Side-chain preferences of a nanobody designed against a Cytophagales nucleotidyltransferase domain

The starting design is a nanobody of 118 residues, modelled against a nucleotidyltransferase domain-containing protein from Cytophagales. It lies across a surface of helices, loops and a short stretch of strand, using its framework as well as its three complementarity-determining regions (CDRs). All structures and binding effects described here are computed predictions, not laboratory measurements.

Target sequence: METTYQPKALSPDQLQALSQEVKQALTELYGERLAQVVLYGSYARGDFRAESDIDYMVILNDTEVKSANEIRYMIDAVYDLSEKHTTLISVKPTSLKKYLQSDLFLYQDVRREGKVV

Starting nanobody sequence: EVQLVESGGGLVQPGGSLTLSCAASGSTSGIFAMAWYRQAPGKKRELVAGILDSGFTGYADSVKGRFTISRDNAKNSVYLQMNSLRAEDTAVYYCAVLQLGTKKPFHWGQGTLVTVSS

The predicted pose of the binder on its target:
């Protein structure tokens, strides 16, 4: 039973469990700064594969969000969950203003396909 | 389908105040955010302010400190208090709701005109 990393797609129940744990960990880390967590990408669309990342947009209640700083701040919690669930978790921190205002395709796609965690 | 009805637009002098109101009806379950956008002649529509169902808010830099968005979840209504109005605030203001996970996530009202002129 000793194997190297072999990615497997999460079932709907496994995805729900992971999403709740991500929400809880980020709530503990950020407190009132956390405005919302939104699942997007292939797992939100339903066209995921075994090697697909599970993508979350992390909406913070800050006027300005510096993505690299927030990733560094949350990386240990994200890494722990990735190990626990044997999957790759990708996070995109942003502000509510940018989430609502940006015309970039990423933000358009998140609005069209995203699911609130 | 969500229907949105705006009110409160009008003519006001610089430095004046207005309150915009918008009520959502119809298929209102799953509304993630309510927001105000505006469009001046010859310009792209831009975000003015948005508010989540939890009460978290976001503002365009040009209006922060002057405008306040608020929401009454029981009435599915959103309000924009506009203070210290300037000529550059002249625009048609649109109420919008965002429902995630659909091909058309934004639903728009017909707009209400705000004119700031002496």
């Amino acid at each position: 039973m000793e194997t190297t990393y072999q990615p497997k797609a999460l079932s709907p129940d496994q995805l729900q469990a992971l999403s709740q744990e991500v929400k809880q960990a980020l709530t503990e880390l950020y407190g009132e700064r956390l405005a919302q967590v939104v699942l997007y990408g292939s797992y939100a669309r339903g066209d995921f594969r075994a090697e697909s990342d599970i993508d979350y947009m992390v909406i913070l209640n800050d006027t300005e969000v510096k993505s690299a700083n927030e990733i560094r701040y949350m990386i240990d919690a994200v890494y722990d969950l990735s190990e626990k669930h044997t999957t790759l978790i990708s996070v995109k921190p942003t502000s509510l203003k940018k989430y609502l205002q940006s015309d970039l395709f990423l933000y358009q796609d998140v609005r069209r396909e995203g699911k609130v965690v | 389908e969500v229907q949105l009805v705006e009110s409160g637009g009008g003519l006001v002098q610089p430095g004046g105040s207005l309150t915009l109101s918008c009520a959502a009806s119809g298929s209102t379950s799953g509304i993630f955010a309510m927001a105000w956008y505006r469009q001046a002649p010859g310009k792209k529509r831009e975000l003015v302010a948005g508010i989540l169902d939890s009460g978290f808010t976001g503002y365009a830099d040009s209006v922060k400190g002057r405008f306040t968005i608020s929401r009454d979840n029981a009435k599915n209504s959103v309000y924009l208090q506009m203070n210290s109005l300037r000529a550059e605030d002249t625009a048609v203001y649109y109420c919008a709701v965002l429902q995630l996970g659909t091909k058309k996530p934004f639903h728009w009202g017909q707009g209400t005109l705000v004119t700031v002129s002496s």

Residues are numbered sequentially along each chain, without an antibody scheme. In the binder's framework, L47 rests against target K97, L100 and Q101, Y37 hydrogen-bonds to the backbone of target L100, D61 forms a salt bridge with target K97, and K64 hydrogen-bonds to target T63. F32 of CDR1 covers target Q36, Y99 and V116. In CDR2, L52 meets target A35 and L96, while F56 lies against target E32, L34, A35 and N61. CDR3 gathers L98, L100, P105 and F106 around target R111, and its G101 and T102 make backbone hydrogen bonds in the target's R111–R112 segment. Each design below derives from the best one so far, called the parent sequence.

1. With F32S in CDR1, predicted affinity rises sharply, and this design becomes the parent sequence. Serine only grazes target Y99 and V116, which the phenyl ring covered. Elsewhere, binder L47 gains a backbone hydrogen bond to target Q101, L52 reaches target Q36 and F106 reaches target L100, while F56 leaves target E32. The benefit may therefore come from a resettling of the interface.

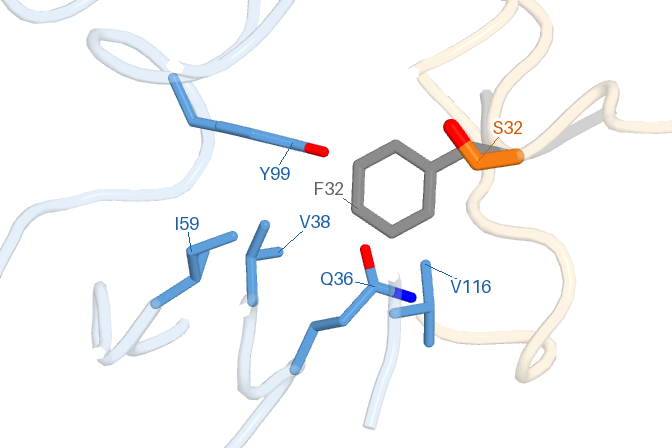
F32S beside target Q36, Y99 and V116, with the old side chain gray, the new one orange and target residues blue. The close-ups each come from a single predicted structure, whose polar contacts are dashed; some don't hold up in repeat predictions, and the text doesn't count them.

2. S32V/G101Y is expected to be a much weaker binder. In the parent, S32 makes little contact and G101 bonds to the backbone of target R111 and R112. The variant cannot be placed reliably. Tyrosine may disturb a loop shape that glycine allows, although the valine could also contribute.

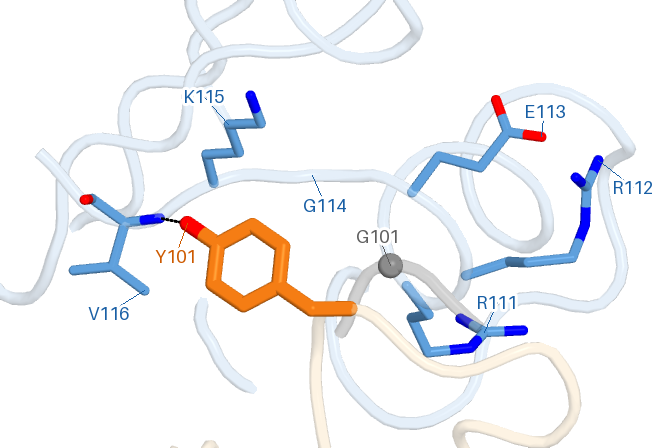
G101Y alongside the target segment from R111 to V116.

3. The predicted effect of T57Y/L100E/F106D is strongly negative. Binder T57 only brushes target L96, but binder L100 and F106 both lie against target R111. No dependable complex emerges. Acids might seem natural partners for arginine, yet here they plausibly remove the nonpolar surface on which its long side chain rests.

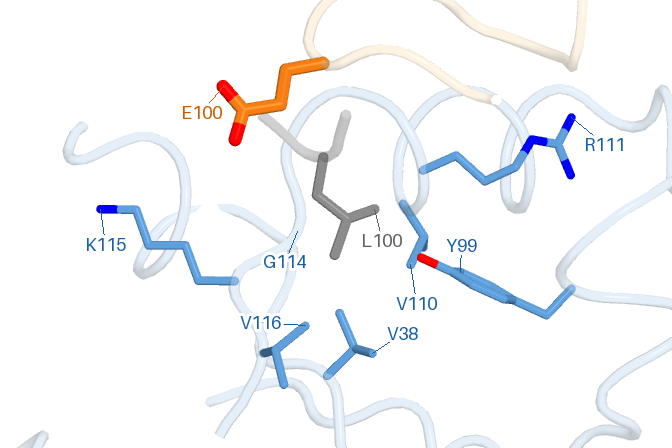
Binder mutation L100E near target Y99, R111 and G114.

4. Q99D/L100Y/G101H, all in CDR3, is predicted to bind far more weakly. Each original residue meets target R111: Q99 marginally, L100 by packing and G101 through its backbone. The new arrangement is uncertain, so crowding by the adjacent rings is only a possible explanation.

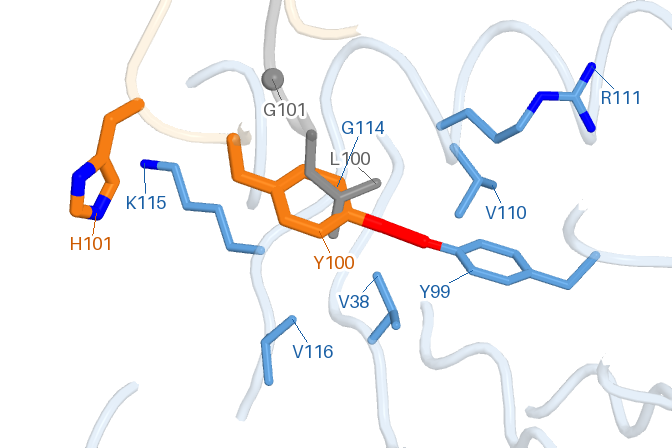
L100Y/G101H with target Y99, R111, G114 and V116.

5. A33V/L98H is predicted to be severely damaging. Binder A33 sits just within reach of target L100, and binder L98 lies against target Y99 and R111. Added bulk and a polar ring may fit this region poorly, but there is no trustworthy pose to confirm it.

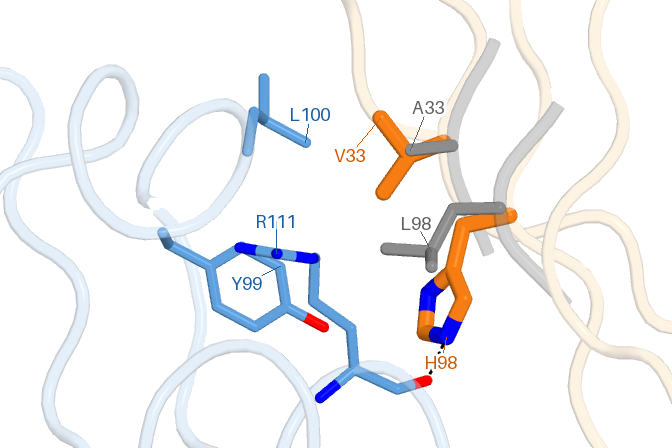
A33V/L98H next to target Y99, L100 and R111.

6. Predicted affinity falls steeply with F56T/L98I/G101R. The design removes the ring lying on target A35, reshapes the side chain against target Y99 and R111, and replaces the glycine bonded to target R111 and R112. Its binding mode is unresolved. Repulsion from those arginines is one of several conceivable causes.

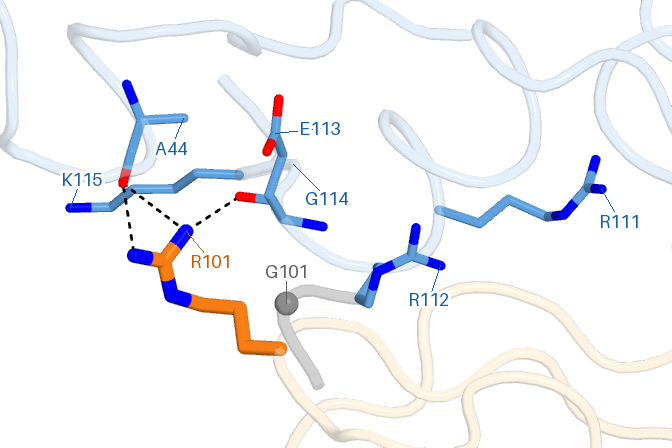
G101R near target R111, R112 and E113.

7. F56Y/L100R is expected to be a far weaker binder. In the parent, F56 contacts target A35, and L100 contacts target R111 and G114. The variant finds no convincing placement. A positive charge beside target R111 could be unfavorable, though this design does not separate the two mutations.

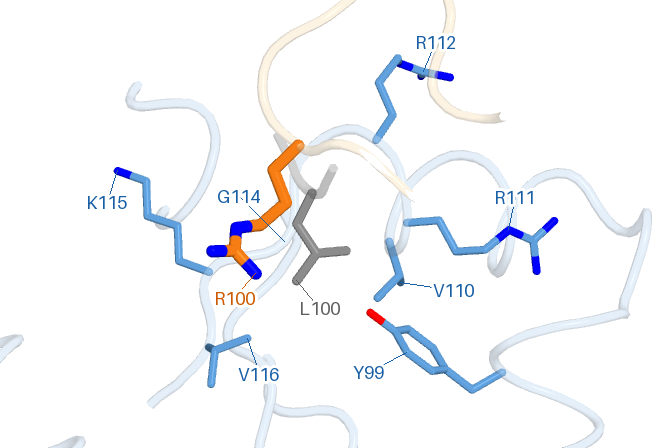
Binder mutation L100R beside target R111, R112 and G114.

8. P105D is predicted to be tolerated, with no clear gain, and the parent sequence is unchanged. Aspartate keeps proline's contact with target R111 and R112 and adds a salt bridge to R111. However, binder L100 loses its hold on target R111 and G114, and binder L47 its hydrogen bond to target Q101, which may offset the new pairing.

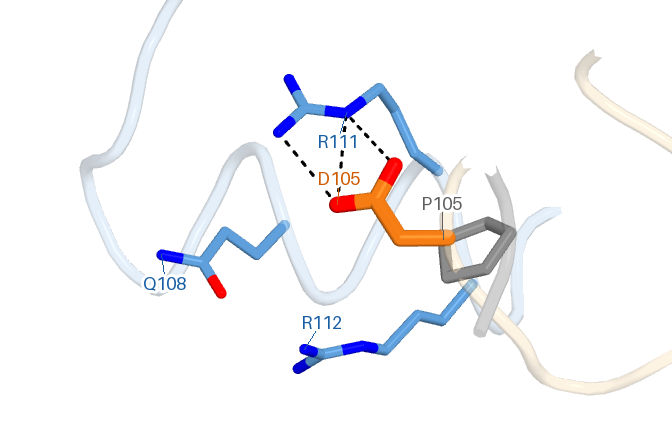
P105D with target Q108, R111 and R112.

9. For G50D/L100Y, the predicted effect is large and negative, and no reliable pose is obtained. Binder G50 lightly touches target L100, so aspartate could bring a charge against a nonpolar side chain. The tyrosine, meanwhile, replaces the binder leucine lying on target R111 and G114. Either could be responsible.

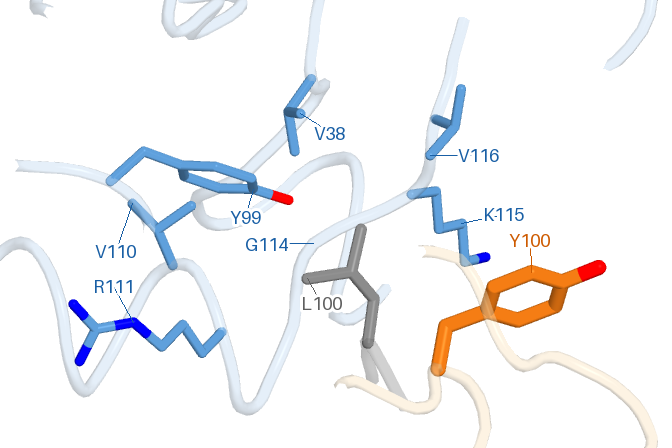
Binder mutation L100Y, laid onto the parent's pose, near target R111, G114 and V116.

10. G58V leaves predicted affinity about the same and is not retained. Glycine scarcely reaches target L96, whereas valine sits against both L96 and K97 on that helix. There appears to be room for a small nonpolar group, but filling it brings no evident reward.

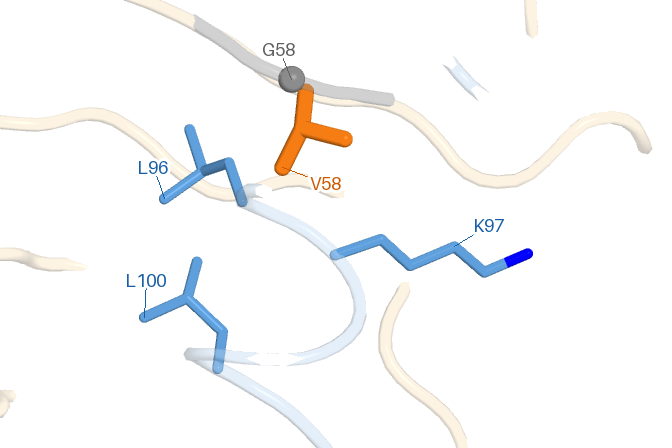
G58V beside target L96, K97 and L100.

11. S54N/F56Y is predicted to bind more tightly and becomes the parent sequence. S54 only skimmed target A35 and Q36, while N54 hydrogen-bonds to the A35 backbone. Y56 keeps the ring on target A35, extends to target L34 and N61, and hydrogen-bonds to the L34 backbone. Binder L100 also gains contact with target K115. The amide and hydroxyl probably help by satisfying exposed backbone groups, though their separate shares are unknown.

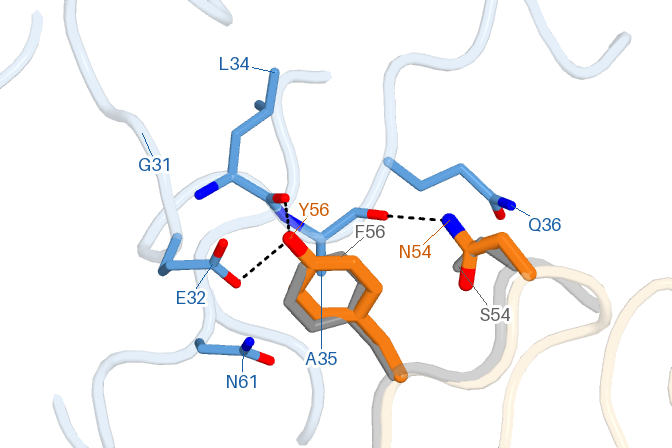
S54N/F56Y with target L34, A35, Q36 and N61.

12. S32F/K103G/P105D is predicted to be advantageous and is carried forward as the parent sequence. F32 again covers target Q36, Y99 and V116, and D105 forms a salt bridge with target R111. G103, like the lysine, hardly touches target R112. Binder Y56 gains a hydrogen bond to the backbone of target E32, and the salt bridge from binder D61 to target K97 reappears. In exchange, binder L47 loses its bond to target Q101, and L52 leaves target A35 and Q36. Since serine was earlier favored at position 32 and P105D alone was neutral, the gain may reflect K103G or the changed context.

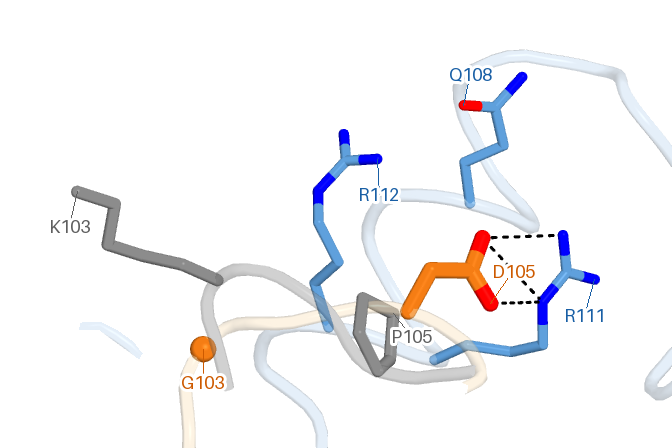
K103G/P105D near target Q108, R111 and R112.

13. With F32K/Y59W/L98Q, predicted affinity falls substantially. K32 keeps contact with target V116 but gives up target Q36 and Y99, and W59 stays as peripheral to target K97 as the tyrosine was. Q98 remains against target Y99 and R111 and hydrogen-bonds to both. Those bonds may not repay the lost nonpolar packing or the cost of drawing polar groups out of water.

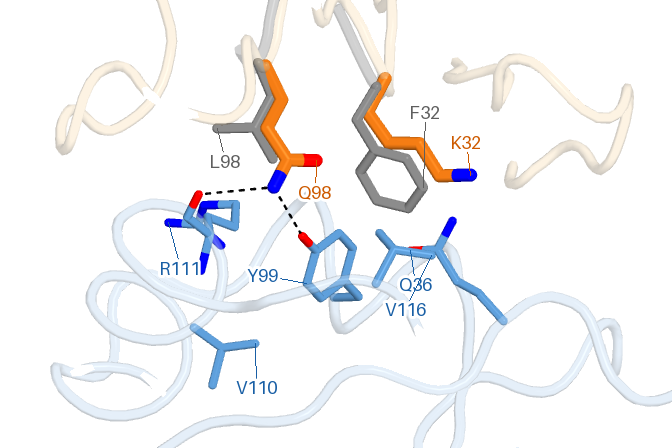
F32K/L98Q with target Q36, Y99, R111 and V116.

14. G103N/K104D/F106H is expected to be a much weaker binder. Binder positions 103 and 104 remain at the fringe near target R112, histidine takes phenylalanine's place against target R111, and binder D105 gains contact with target R112. These contacts do not explain the loss.

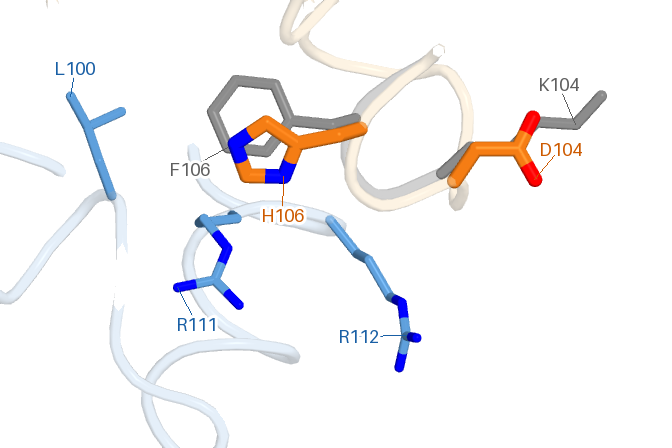
K104D/F106H beside target L100, R111 and R112.

15. N54T/Y56F/G103K is predicted to be highly damaging. T54 loses the hydrogen bond to the backbone of target A35. F56 still touches target A35 and N61 but, lacking the hydroxyl, no longer bonds to target E32 and L34. K103 stays marginal to target R112. The result supports a role for the CDR2 hydrogen bonds, although losing G103 may also matter.

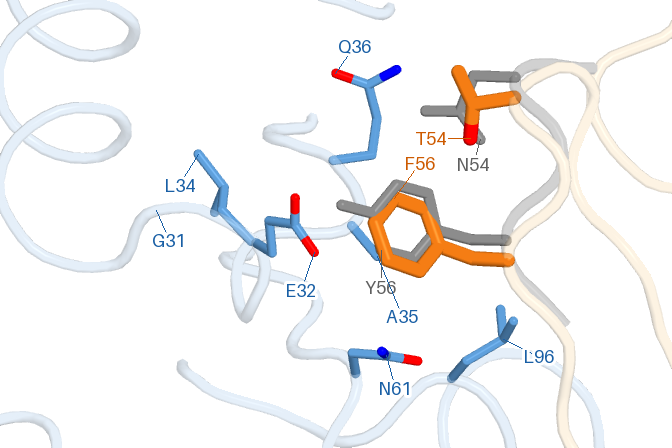
N54T/Y56F near target E32, L34, A35 and N61.

16. The predicted effect of K104Y is neutral, so the parent sequence keeps its lysine. Both side chains make only glancing contact with target R111 and R112, which suggests that this position adds little directly to the interface.

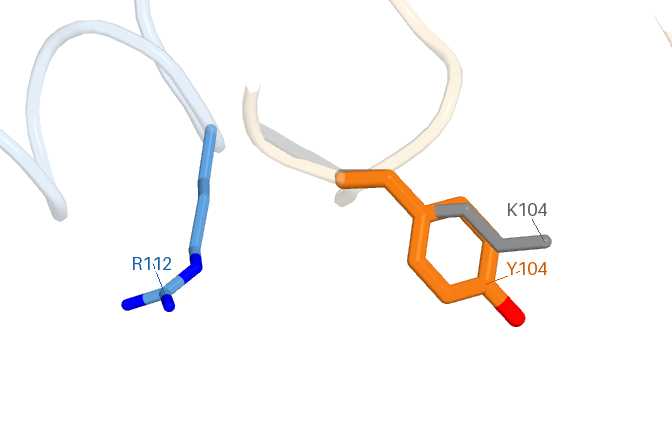
K104Y next to target R112.

17. D105Q is predicted to bind much more weakly. Glutamine still lies on target R111 and also reaches target Q108, but a hydrogen bond replaces the salt bridge. Binder L100 regains contact with target R111 and G114, and G101 a backbone bond to target R112, without making up the difference. As a single mutation, this points to the value of the negative charge in this parent.

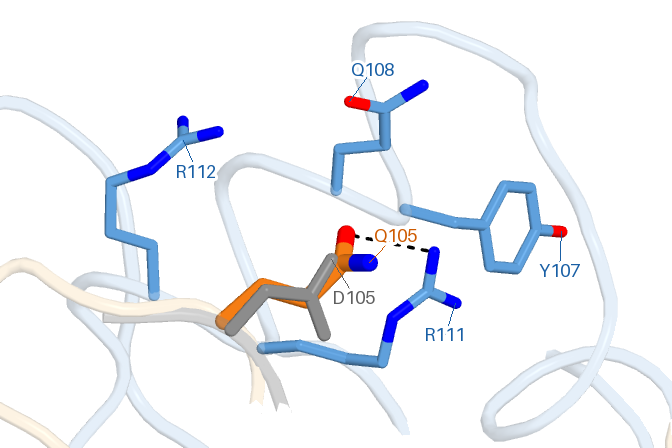
D105Q with target Q108, R111 and R112.

18. Predicted affinity falls markedly for F32K/G58N/L100V, which has no well-defined position on the target. The mutations remove the ring covering target Q36, Y99 and V116, add a polar group near target L96, and shorten the side chain touching target V116. Poorer nonpolar coverage around that valine is a plausible cause.

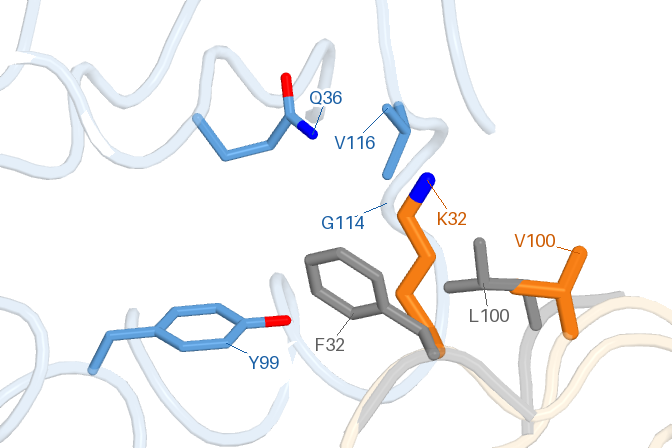
F32K/L100V, laid onto the parent's pose, with target Q36, Y99 and V116.

19. N54F/T57N/F106M has a strongly negative predicted effect. A phenylalanine side chain cannot reproduce the hydrogen bond from N54 to target A35, and methionine lacks the flat face that F106 offers target R111. Binder T57 had only slight contact with target N61 and L96. Without a credible model of the complex, the cause remains open.

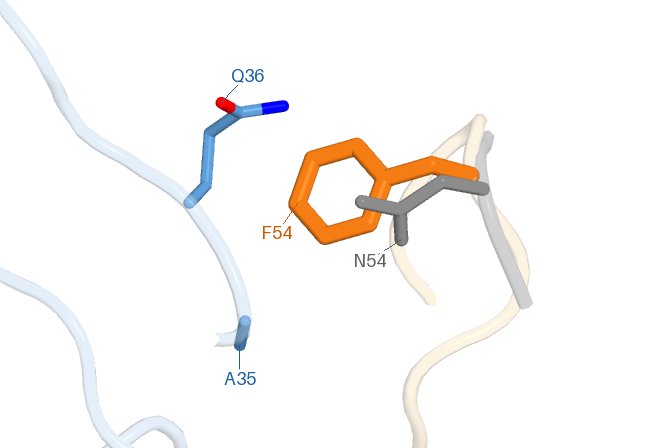
N54F, laid onto the parent's pose, beside target A35 and Q36.

The best design overall is design 12. With F32 restored, it differs from the start by S54N/F56Y/K103G/P105D. It is predicted to bind far more tightly than the starting design, and its interface is modelled with confidence.

Final nanobody sequence: EVQLVESGGGLVQPGGSLTLSCAASGSTSGIFAMAWYRQAPGKKRELVAGILDNGYTGYADSVKGRFTISRDNAKNSVYLQMNSLRAEDTAVYYCAVLQLGTGKDFHWGQGTLVTVSS

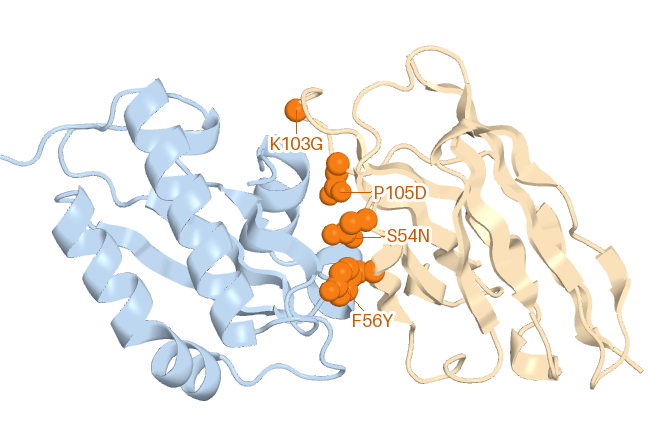
The whole final complex, with the target pale blue, the binder pale orange and the side chains that differ from the start as orange spheres.

The predictions favor a binder that engages two regions of this target with different chemistry. Along the backbone of target E32, L34 and A35, they favor hydrogen-bonding side chains, supplied by asparagine at binder position 54 and tyrosine at 56. Around target R111, they favor nonpolar packing from binder L98 and F106 together with aspartate at 105, whose value seems to depend on the surrounding sequence. Binder F32 and L100 cover target V116, although serine was preferred at position 32 in the starting context. The framework contacts of Y37, L47, D61 and K64 are present in the final model but were never varied, and G103 was never tested alone.

Binder positions 58 and 104 accept valine and tyrosine, respectively, without predicted benefit. The clearest change to avoid is exchanging D105 for neutral glutamine. The predictions also argue against stripping the CDR2 hydrogen bonds, putting lysine at 32 or large side chains at 101, and replacing binder L98, L100 or F106, though these warnings all rest on combined mutations. Extra contacts alone do not ensure higher predicted affinity, and new polar groups appear most useful where they preserve the existing nonpolar packing.